User: The target is copper resistance protein C from Dyella, and the binder is a nanobody.

Target sequence: MSLRHHFGTFLIAAACTVASLSASAHAILIDSTPKLNDTVSAGHVDMVFTYNSKIDQHRSRIVLVKEDKSETVLTIAANNTKPNELDTHADLTPGTYTIRWQALALDGHITRGDVPFTVTP

Starting nanobody: QVQLQESGGGLVQPGGSLRLSCAASGFTFDYKFWSWVRQAPGEGREWVSTIRPDGGSTYYADSVKGRFTIARDNVKNTLYLLMDSLKSDDTAVYYCARMKEESLLGAYWGQGTQVTVSS

Here is the predicted structure of the unmutated complex.
């Protein structure tokens, strides 16, 4: 007396799609005006900070650091045509200055850096 | 005295692959951000890829994502760029750069290696 059980083999082909996600939203400063260690004329100074990717212009921050270490938060202008830039300005007297920038990438990563420059008469 | 030497460039057909290397000397490799940047004829420099000091996080320009891989070897002090599925638009001089923190401003740049993708 033989009892044979035929179990159907169910081949469940699990298609594991491995999506290779590279983090592309890390904000890296690639250029600026003033340039690193640049010399500019006193008065109205327009400033542009250009990044490798789109940034949140409203939540990013530009701080002007003066020679006496006092700090001023600069107003960032909205720039819908160049979403990878932070645009600002200040009226500057002669002296040594440093921009402390803080860029918020659209994926929520924050990066920071400094751009020193000099203002002459 | 920092010296960066790129190699591995050349002429390749569309769809081909290349591996670029950047040998670093004169400083400790491990604690720096490193980038690849390219410059096509008559154009400005275009950021391609960055790798963090910890070696774990990598970042790519949209134009190369899924085709290029940045890697580092901290024992050999060497940065790599593996380039697959090359297109004519990838034709450029490729530079490695040791970044100043998270900025290409003030970076140390290599001499560049030419990559030509010709149909």
């Amino acid at each position: 007396m033989s009892l044979r059980h035929h179990f159907g083999t169910f081949l469940i082909a699990a298609a594991c799609t491995v999506a290779s996600l590279s983090a592309s939203a890390h904000a890296i400063l690639i250029d600026s005006t003033p340039k690193l260690n640049d010399t500019v004329s006193a008065g109205h100074v327009d400033m542009v900070f250009t990044y490798n990717s789109k940034i949140d212009q409203h939540r990013s921050r530009i701080v002007l650091v003066k020679e006496d270490k006092s700090e001023t938060v600069l107003t960032i202008a909205a720039n819908n045509t160049k979403p990878n830039e932070l645009d600002t300005h200040a009226d500057l007297t002669p002296g040594t200055y440093t921009i402390r920038w803080q860029a918020l990438a659209l994926d929520g990563h924050i990066t920071r850096g400094d751009v020193p420059f000099t203002v002459t008469p | 005295q920092v010296q960066l030497q790129e190699s591995g460039g050349g002429l390749v057909q569309p769809g081909g692959s290349l591996r670029l290397s950047c040998a670093a000397s004169g400083f400790t490799f491990d604690y720096k951000f490193w980038s690849w940047v390219r410059q096509a004829p008559g154009e400005g420099r275009e950021w391609v890829s960055t790798i963090r000091p910890d070696g774990g996080s990598t970042y790519y320009a949209d134009s190369v994502k899924g085709r290029f891989t940045i890697a580092r070897d901290n024992v050999k002090n060497t940065l790599y760029l593996l380039m697959d599925s090359l297109k004519s638009d990838d034709t450029a001089v490729y530079y490695c750069a040791r970044m100043k923190e998270e900025s290409l401003l003030g970076a140390y740049w290599g001499q560049g290696t030419q990559v030509t993708v010709s149909s």

How does this design sit on the target?

Reply: Its CDR3 loop lies along the target's Leu29 and the strand that follows. The binder's Glu102 and Leu104 both make backbone-to-backbone hydrogen bonds with Leu29. Glu102 also hydrogen-bonds to target His26 and rests against Thr111, while Leu104 lies on target Ile30. Binder Leu105 covers the target's Leu29, Ile30, Asp31 and Leu36.

Nearby, the binder's Trp47, Thr50 and Met99 gather around target Ile28. In CDR2, Tyr59 leans on the target's Ala23 and His26, hydrogen-bonding to the latter. Numbering runs sequentially along each chain, without an antibody scheme. All structures and mutation effects here are inferred from computational predictions, not measured.

User: In the first round, does M99W favour binding or disfavour it?

Reply: It is predicted to disfavour it strongly. Met99 in CDR3 rests on target Ile28, and with tryptophan there the nanobody has no reliable placement. A rigid double ring may not fit where a flexible methionine does. The starting design remains the current lead.

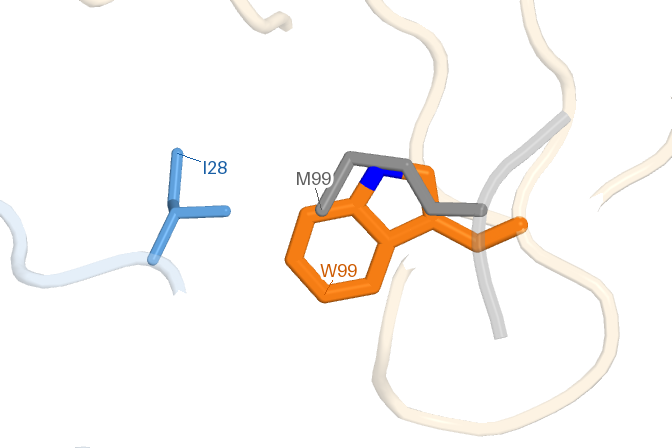
M99W beside target Ile28, overlaid on the earlier pose, with the old side chain gray, the new one orange and the target blue. These views use one predicted model apiece and draw its polar contacts as dashes; the discussion ignores those that don't recur across predictions.

User: Is the variant with Y59F, L104Y and L105S predicted to strengthen or weaken binding?

Reply: Predicted to weaken it, so the lead stays. No dependable complex emerges. Phenylalanine lacks the hydroxyl Tyr59 can offer target His26, tyrosine adds bulk by target Ile30, and serine removes much of the greasy surface facing target Leu29 and Leu36. Any of these could contribute.

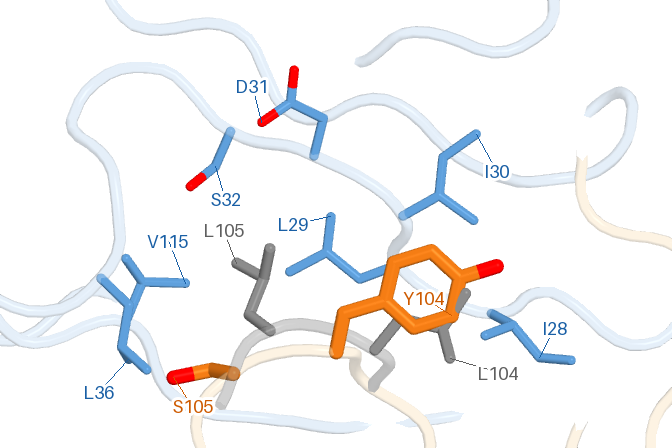
L105S and L104Y overlaid on the earlier pose, near target Leu29, Ile30, Asp31 and Leu36.

User: Would T50V, S103F and L105V together bind better or worse than the current lead?

Reply: Far worse, in the prediction, with no clear binding arrangement. Thr50 loses its hydroxyl beside target Ile28, a large ring replaces a serine that only grazes target Ile28 and Leu29, and valine shortens the reach of position 105. Crowding and lost packing are both plausible, but cannot be separated here.

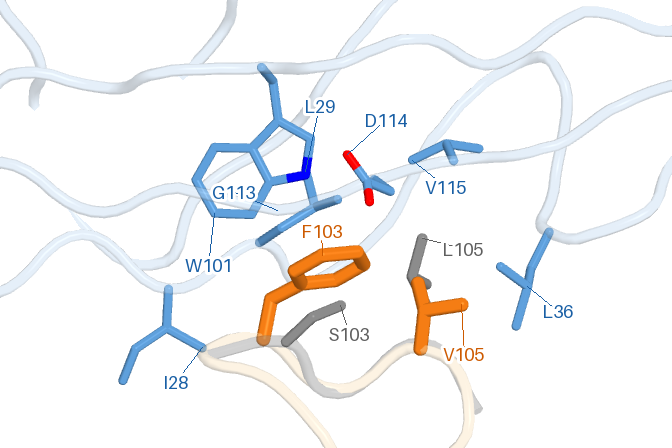
L105V and S103F overlaid on the earlier pose, near target Ile28, Leu29, Leu36 and Val115.

User: Should F33I, L104I and L105Y go into affinity maturation?

Reply: No; they are expected to undermine binding. Phe33 in CDR1 only brushes target His26, whereas the two leucines cover the target's Ile30 and its neighbours. The variant's placement is uncertain. All the replacements offer nonpolar surface, which suggests that shape matters as well as greasiness.

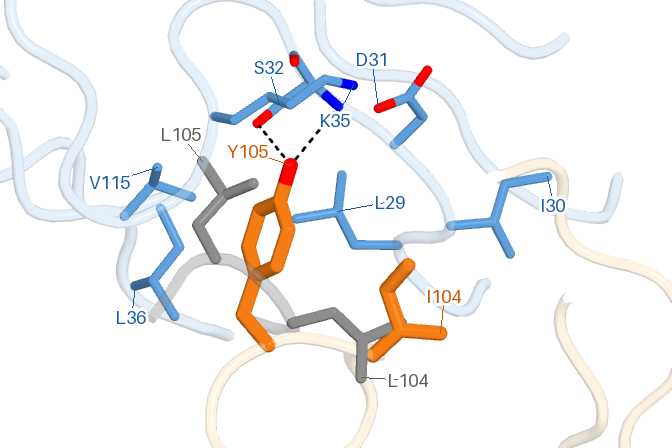
L105Y and L104I with target Leu29, Ile30, Asp31, Lys35 and Leu36.

User: Does the E102S variant show enhanced affinity over the current lead?

Reply: No, predicted affinity is comparable, and the mutation is not kept. Serine loses the hydrogen bond to target His26 but retains the backbone bond with Leu29 and the contact with Thr111. The glutamate's bond to His26 therefore seems dispensable.

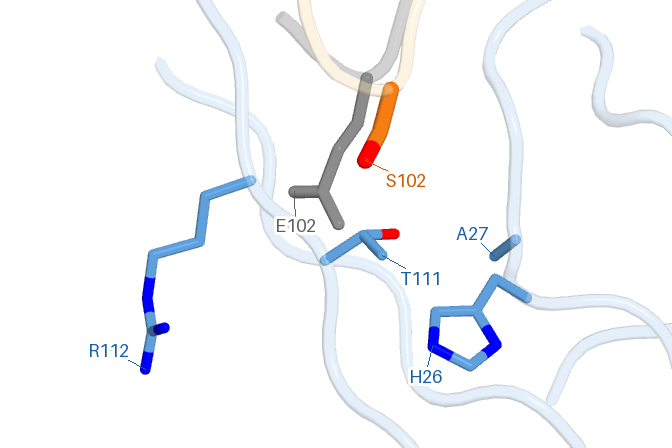
E102S with target His26, Ala27, Thr111 and Arg112.

User: Consider T58Y. Does it raise, lower or preserve binding?

Reply: It preserves predicted binding, leaving the lead unchanged. Thr58 in CDR2 skims the target's Ser22 and Ala23, and tyrosine likewise skims Ser20 and Ala23. The larger ring apparently finds nothing substantial to rest on.

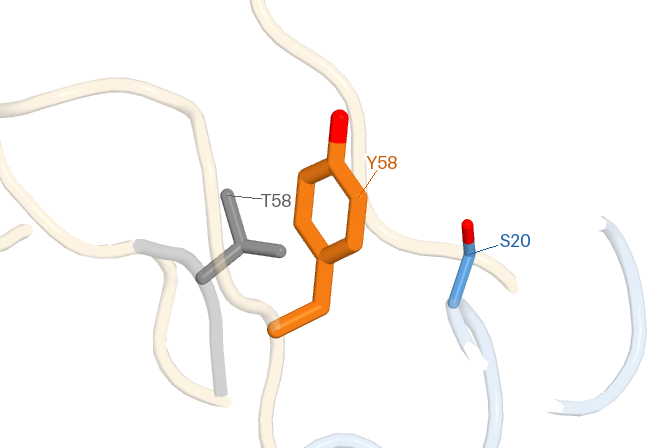
T58Y near target Ser20.

User: Does the combination T58A, Y59G and E102A favour binding or disfavour it?

Reply: It favours binding in the model and becomes the current lead. Ala58 has no lasting contact, and Gly59 gives up the tyrosine's hold on target Ala23 and His26. Ala102 keeps the backbone bond to target Leu29 and the packing on Thr111. Elsewhere, binder Arg52 settles against target His26, while binder Trp47 leaves Ile28.

Smaller side chains may let this target loop sit more comfortably against the nanobody, although no single mutation can take the credit.

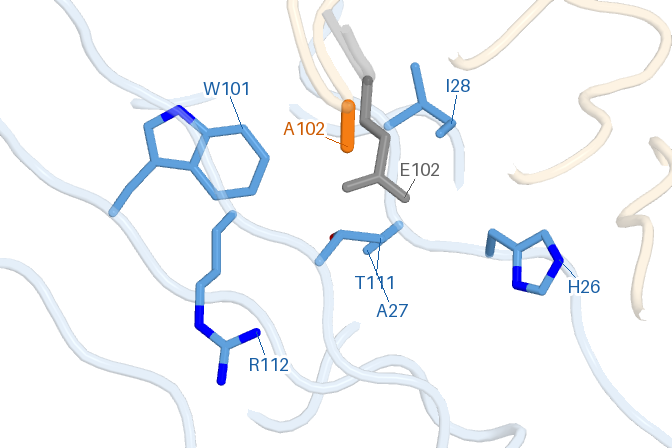
E102A with target His26, Ala27, Ile28 and Thr111.

User: Is L105A predicted to strengthen or weaken binding?

Reply: Predicted to weaken it greatly. In the current lead, Leu105 lies against target Leu29, Asp31 and Leu36, and trimming it to a methyl group leaves no convincing complex. Because this mutation stands alone, it points to the leucine itself, probably as a hydrophobic anchor against the two target leucines. Leu105 stays.

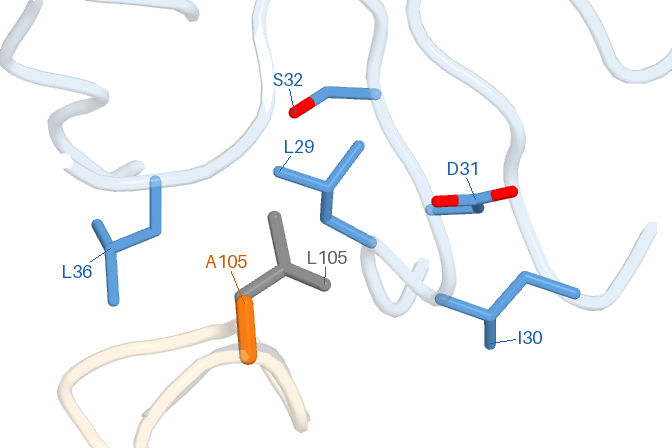
L105A overlaid on the earlier pose, near target Leu29, Ile30, Asp31 and Leu36.

User: Should R52N, E101S and A102D be taken into affinity maturation?

Reply: No; they seem to undermine modelled binding. The nanobody shifts, and its Asn52 loses the arginine's contact with target His26. Ser101 removes a negative charge near target Asp114 but only grazes Arg112. Asp102 keeps the contacts with target Leu29 and Thr111. Any relief of charge repulsion may be outweighed by lost packing or by the new carboxylate at 102.

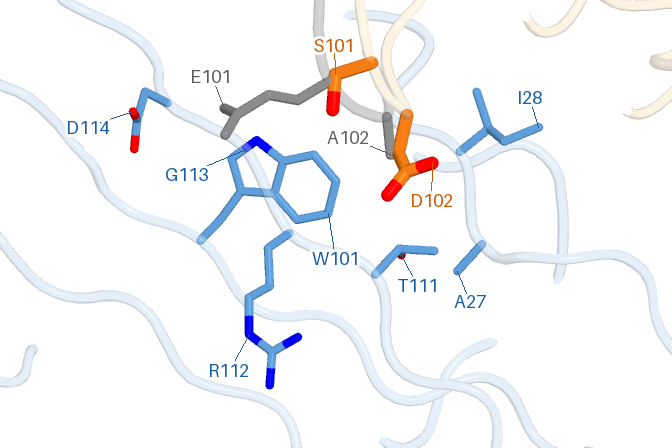
A102D and E101S with target Ile28, Thr111, Arg112 and Asp114.

User: Does F29S give enhanced affinity over the current lead?

Reply: Yes, predicted affinity is enhanced, and F29S is carried forward. Neither phenylalanine nor serine at this CDR1 position steadily touches the target. Elsewhere, binder Glu101 gains a hydrogen bond to the backbone of target Asp114, while binder Met99 loses its packing on Ile28. An indirect effect on loop shape is possible, but the contacts do not establish the cause.

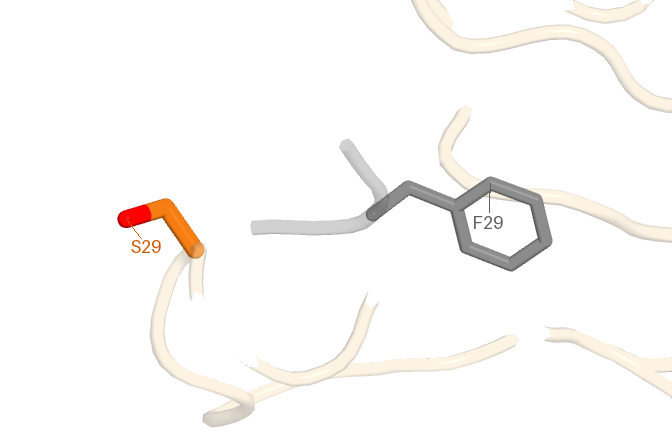
F29S with the old binder overlaid on the new pose and no target residue close enough to draw.

User: Consider G59Y with A102N. Does the pair raise, lower or preserve binding?

Reply: It lowers predicted binding sharply. Tyr59 presses on target Ala25 and His26, which glycine only brushes, and Asn102 adds contact with target Ile28 while keeping alanine's partners. Yet the nanobody shifts, and its Glu101 loses both its packing on target Gly113 and its bond to Asp114. The added bulk may buy local contacts at the expense of the overall fit.

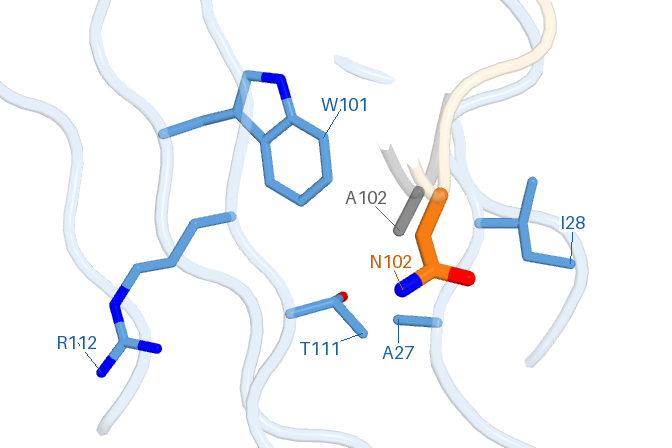
A102N with target Ala27, Ile28, Trp101 and Thr111.

User: Do A58G and G59R favour binding or disfavour it?

Reply: They strongly disfavour it, according to the prediction. Gly58 loses alanine's faint touch on target Ser22 and Ser24, while Arg59 lies against Ala25 and His26. Again the nanobody moves. This fits a preference for little bulk at 59, though extra backbone flexibility at 58 could also matter.

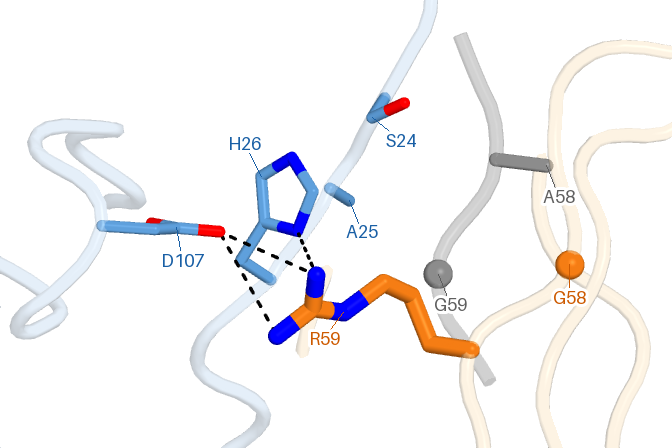
G59R and A58G with target Ser24, Ala25, His26 and Asp107.

User: Is R52K predicted to strengthen or weaken binding?

Reply: Neither; predicted binding stays about the same, and arginine is retained. In the current lead, binder Arg52 only skims target His109. Lysine keeps the positive charge and rests on target His26 in a shifted complex, where binder Glu101 is no longer close to the charge of Asp114. These changes bring no evident net gain.

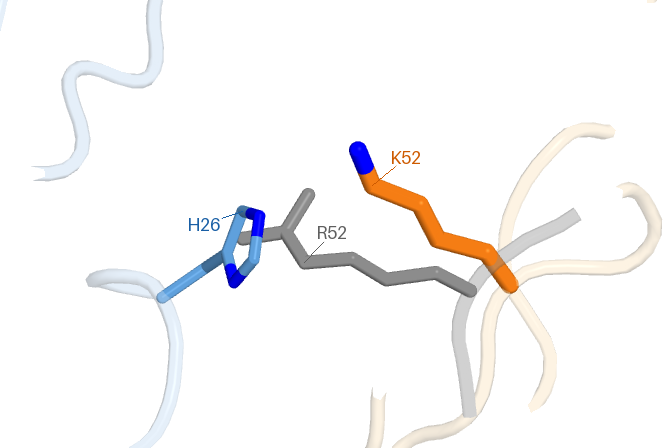
R52K beside target His26, with the old binder overlaid on the new pose.

User: Would R52I, S103L and L104I bind better or worse than the current lead?

Reply: Much worse, as modelled, and the variant cannot be placed with confidence. Position 52 loses its charge, leucine enlarges a serine now lying against target Leu29, and isoleucine moves the branch point of residue 104 next to the backbone that bonds to Leu29. The CDR3 mutations might disturb that close pairing, but neither is tested alone.

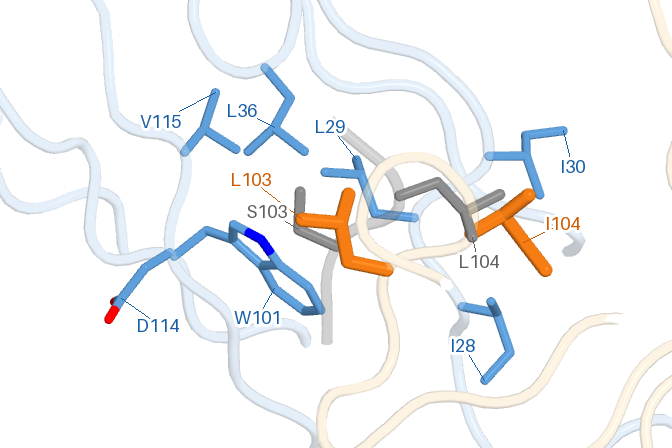
L104I and S103L with target Ile28, Leu29, Ile30 and Leu36.

User: Do T50A, G59N and S103G belong in affinity maturation?

Reply: No; they are expected to undermine binding severely, and no trustworthy arrangement appears. Thr50 lightly touches target Ile28, Gly59 brushes the target loop from Ser24 to His26, and Ser103 sits against target Leu29. Trimming two small side chains may remove support, while asparagine may crowd the loop.

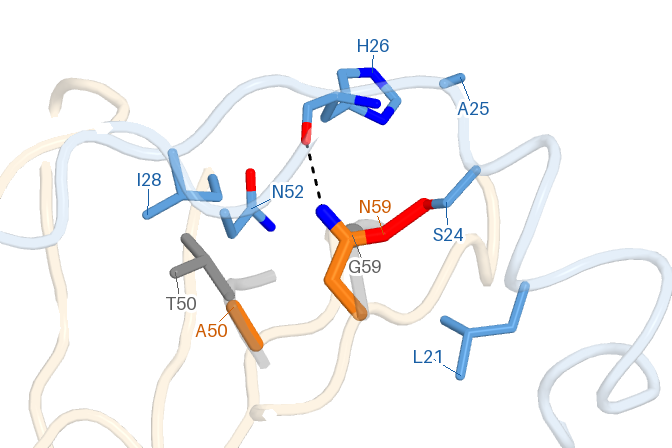
G59N and T50A with target Ser24, Ala25, His26 and Ile28.

User: Does the variant with D54S and G55S show enhanced affinity?

Reply: Yes, computed affinity is enhanced, making this the current lead. Neither CDR2 position has a steady target contact before or after, but binder Phe33 now rests against target His26. Removing a charge and replacing a flexible glycine may reshape CDR2 and its surroundings, though the contacts leave the mechanism open.

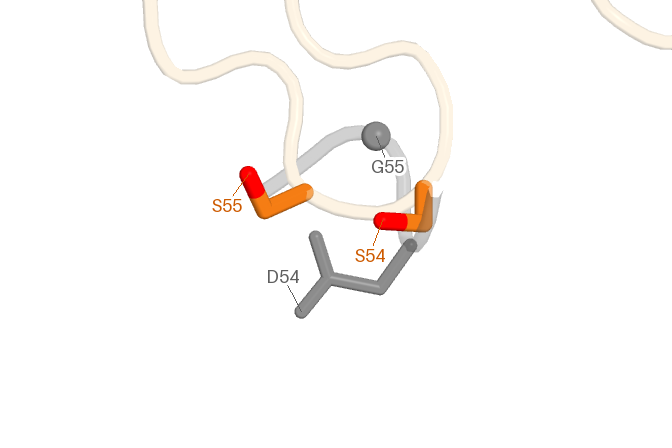
D54S and G55S, with no target residue near enough to draw.

User: Consider E101H with A102W. Do they raise, lower or preserve binding?

Reply: They lower predicted binding. His101 gives up glutamate's contacts with target Gly113 and Asp114. Trp102 keeps the backbone bond to target Leu29 and spreads across His26, Ile28 and Thr111, but binder Phe33 and Ser103 lose their packing on His26 and Leu29 respectively. The large ring may be displacing its neighbours, and the loss at 101 may add to the cost.

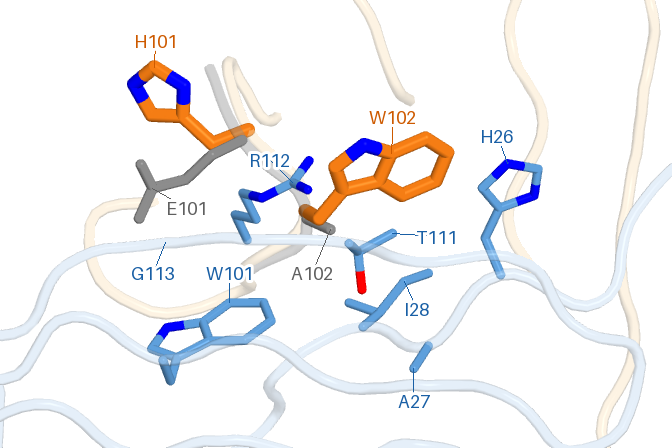
A102W and E101H with target His26, Ile28, Thr111 and Gly113.

User: Would T50V with A58Y bind better or worse than the current lead?

Reply: Worse, by prediction, so neither is kept. Val50 retains threonine's contact with target Ile28 and adds His26. Where Ala58 only grazes the target, Tyr58 lies on Ala23 and makes a backbone-to-backbone hydrogen bond with Ser24. These added contacts do not explain the decline.

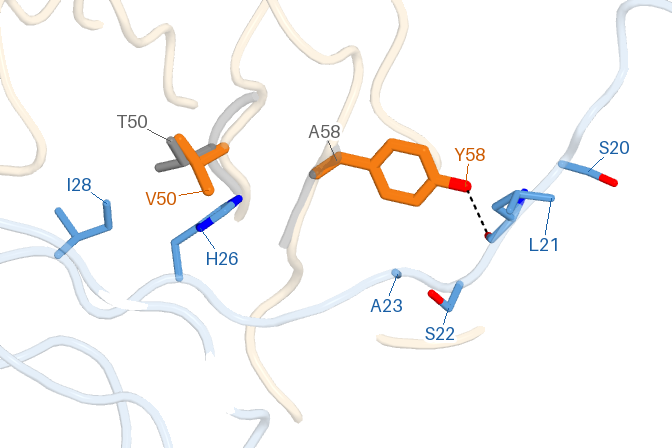
A58Y and T50V with target Ser22, Ala23, His26 and Ile28.

User: Which design comes out best overall?

Reply: The one carrying F29S, D54S, G55S, T58A, Y59G and E102A. Its predicted binding is far better than the starting design's, and its interface is modelled with confidence.

Final nanobody: QVQLQESGGGLVQPGGSLRLSCAASGFTSDYKFWSWVRQAPGEGREWVSTIRPSSGSAGYADSVKGRFTIARDNVKNTLYLLMDSLKSDDTAVYYCARMKEASLLGAYWGQGTQVTVSS

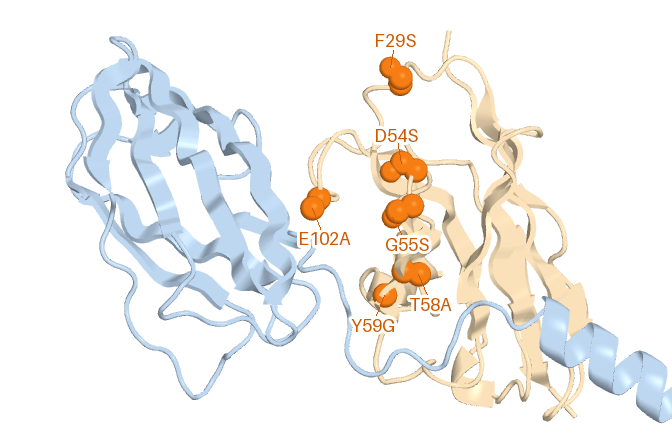
The whole final complex, with the target pale blue, the binder pale orange and the side chains that differ from the start as orange spheres.

User: What does this target want from a binder?

Reply: The predictions favour a CDR3 whose backbone pairs with target Leu29 through positions 102 and 104. Leu105, against target Leu29, Asp31 and Leu36, has the clearest support as a hydrophobic anchor. Leu104 covers target Ile30 and a small Ser103 fits against Leu29, although neither is tested alone. Alanine is enough at 102, and Glu101 reaches the backbone of target Asp114 despite their like charges.

Around that core, binder Thr50 and the flexible Met99 meet target Ile28, and the aromatic Phe33 meets His26. The framework's Trp47 and Lys65 rest on target Asn52 and Ser22 respectively. The favoured design also has glycine at 59 and serines at 29, 54 and 55, the serines suggesting that positions away from the target deserve attention.

The predictions argue against shrinking Leu105 or putting tryptophan at 99. Less directly, since the evidence comes from combined mutations, they discourage enlarging Gly59, Ala102 or Ser103 and replacing Leu104. They favour preserving the fit of the whole interface over adding contacts at one position.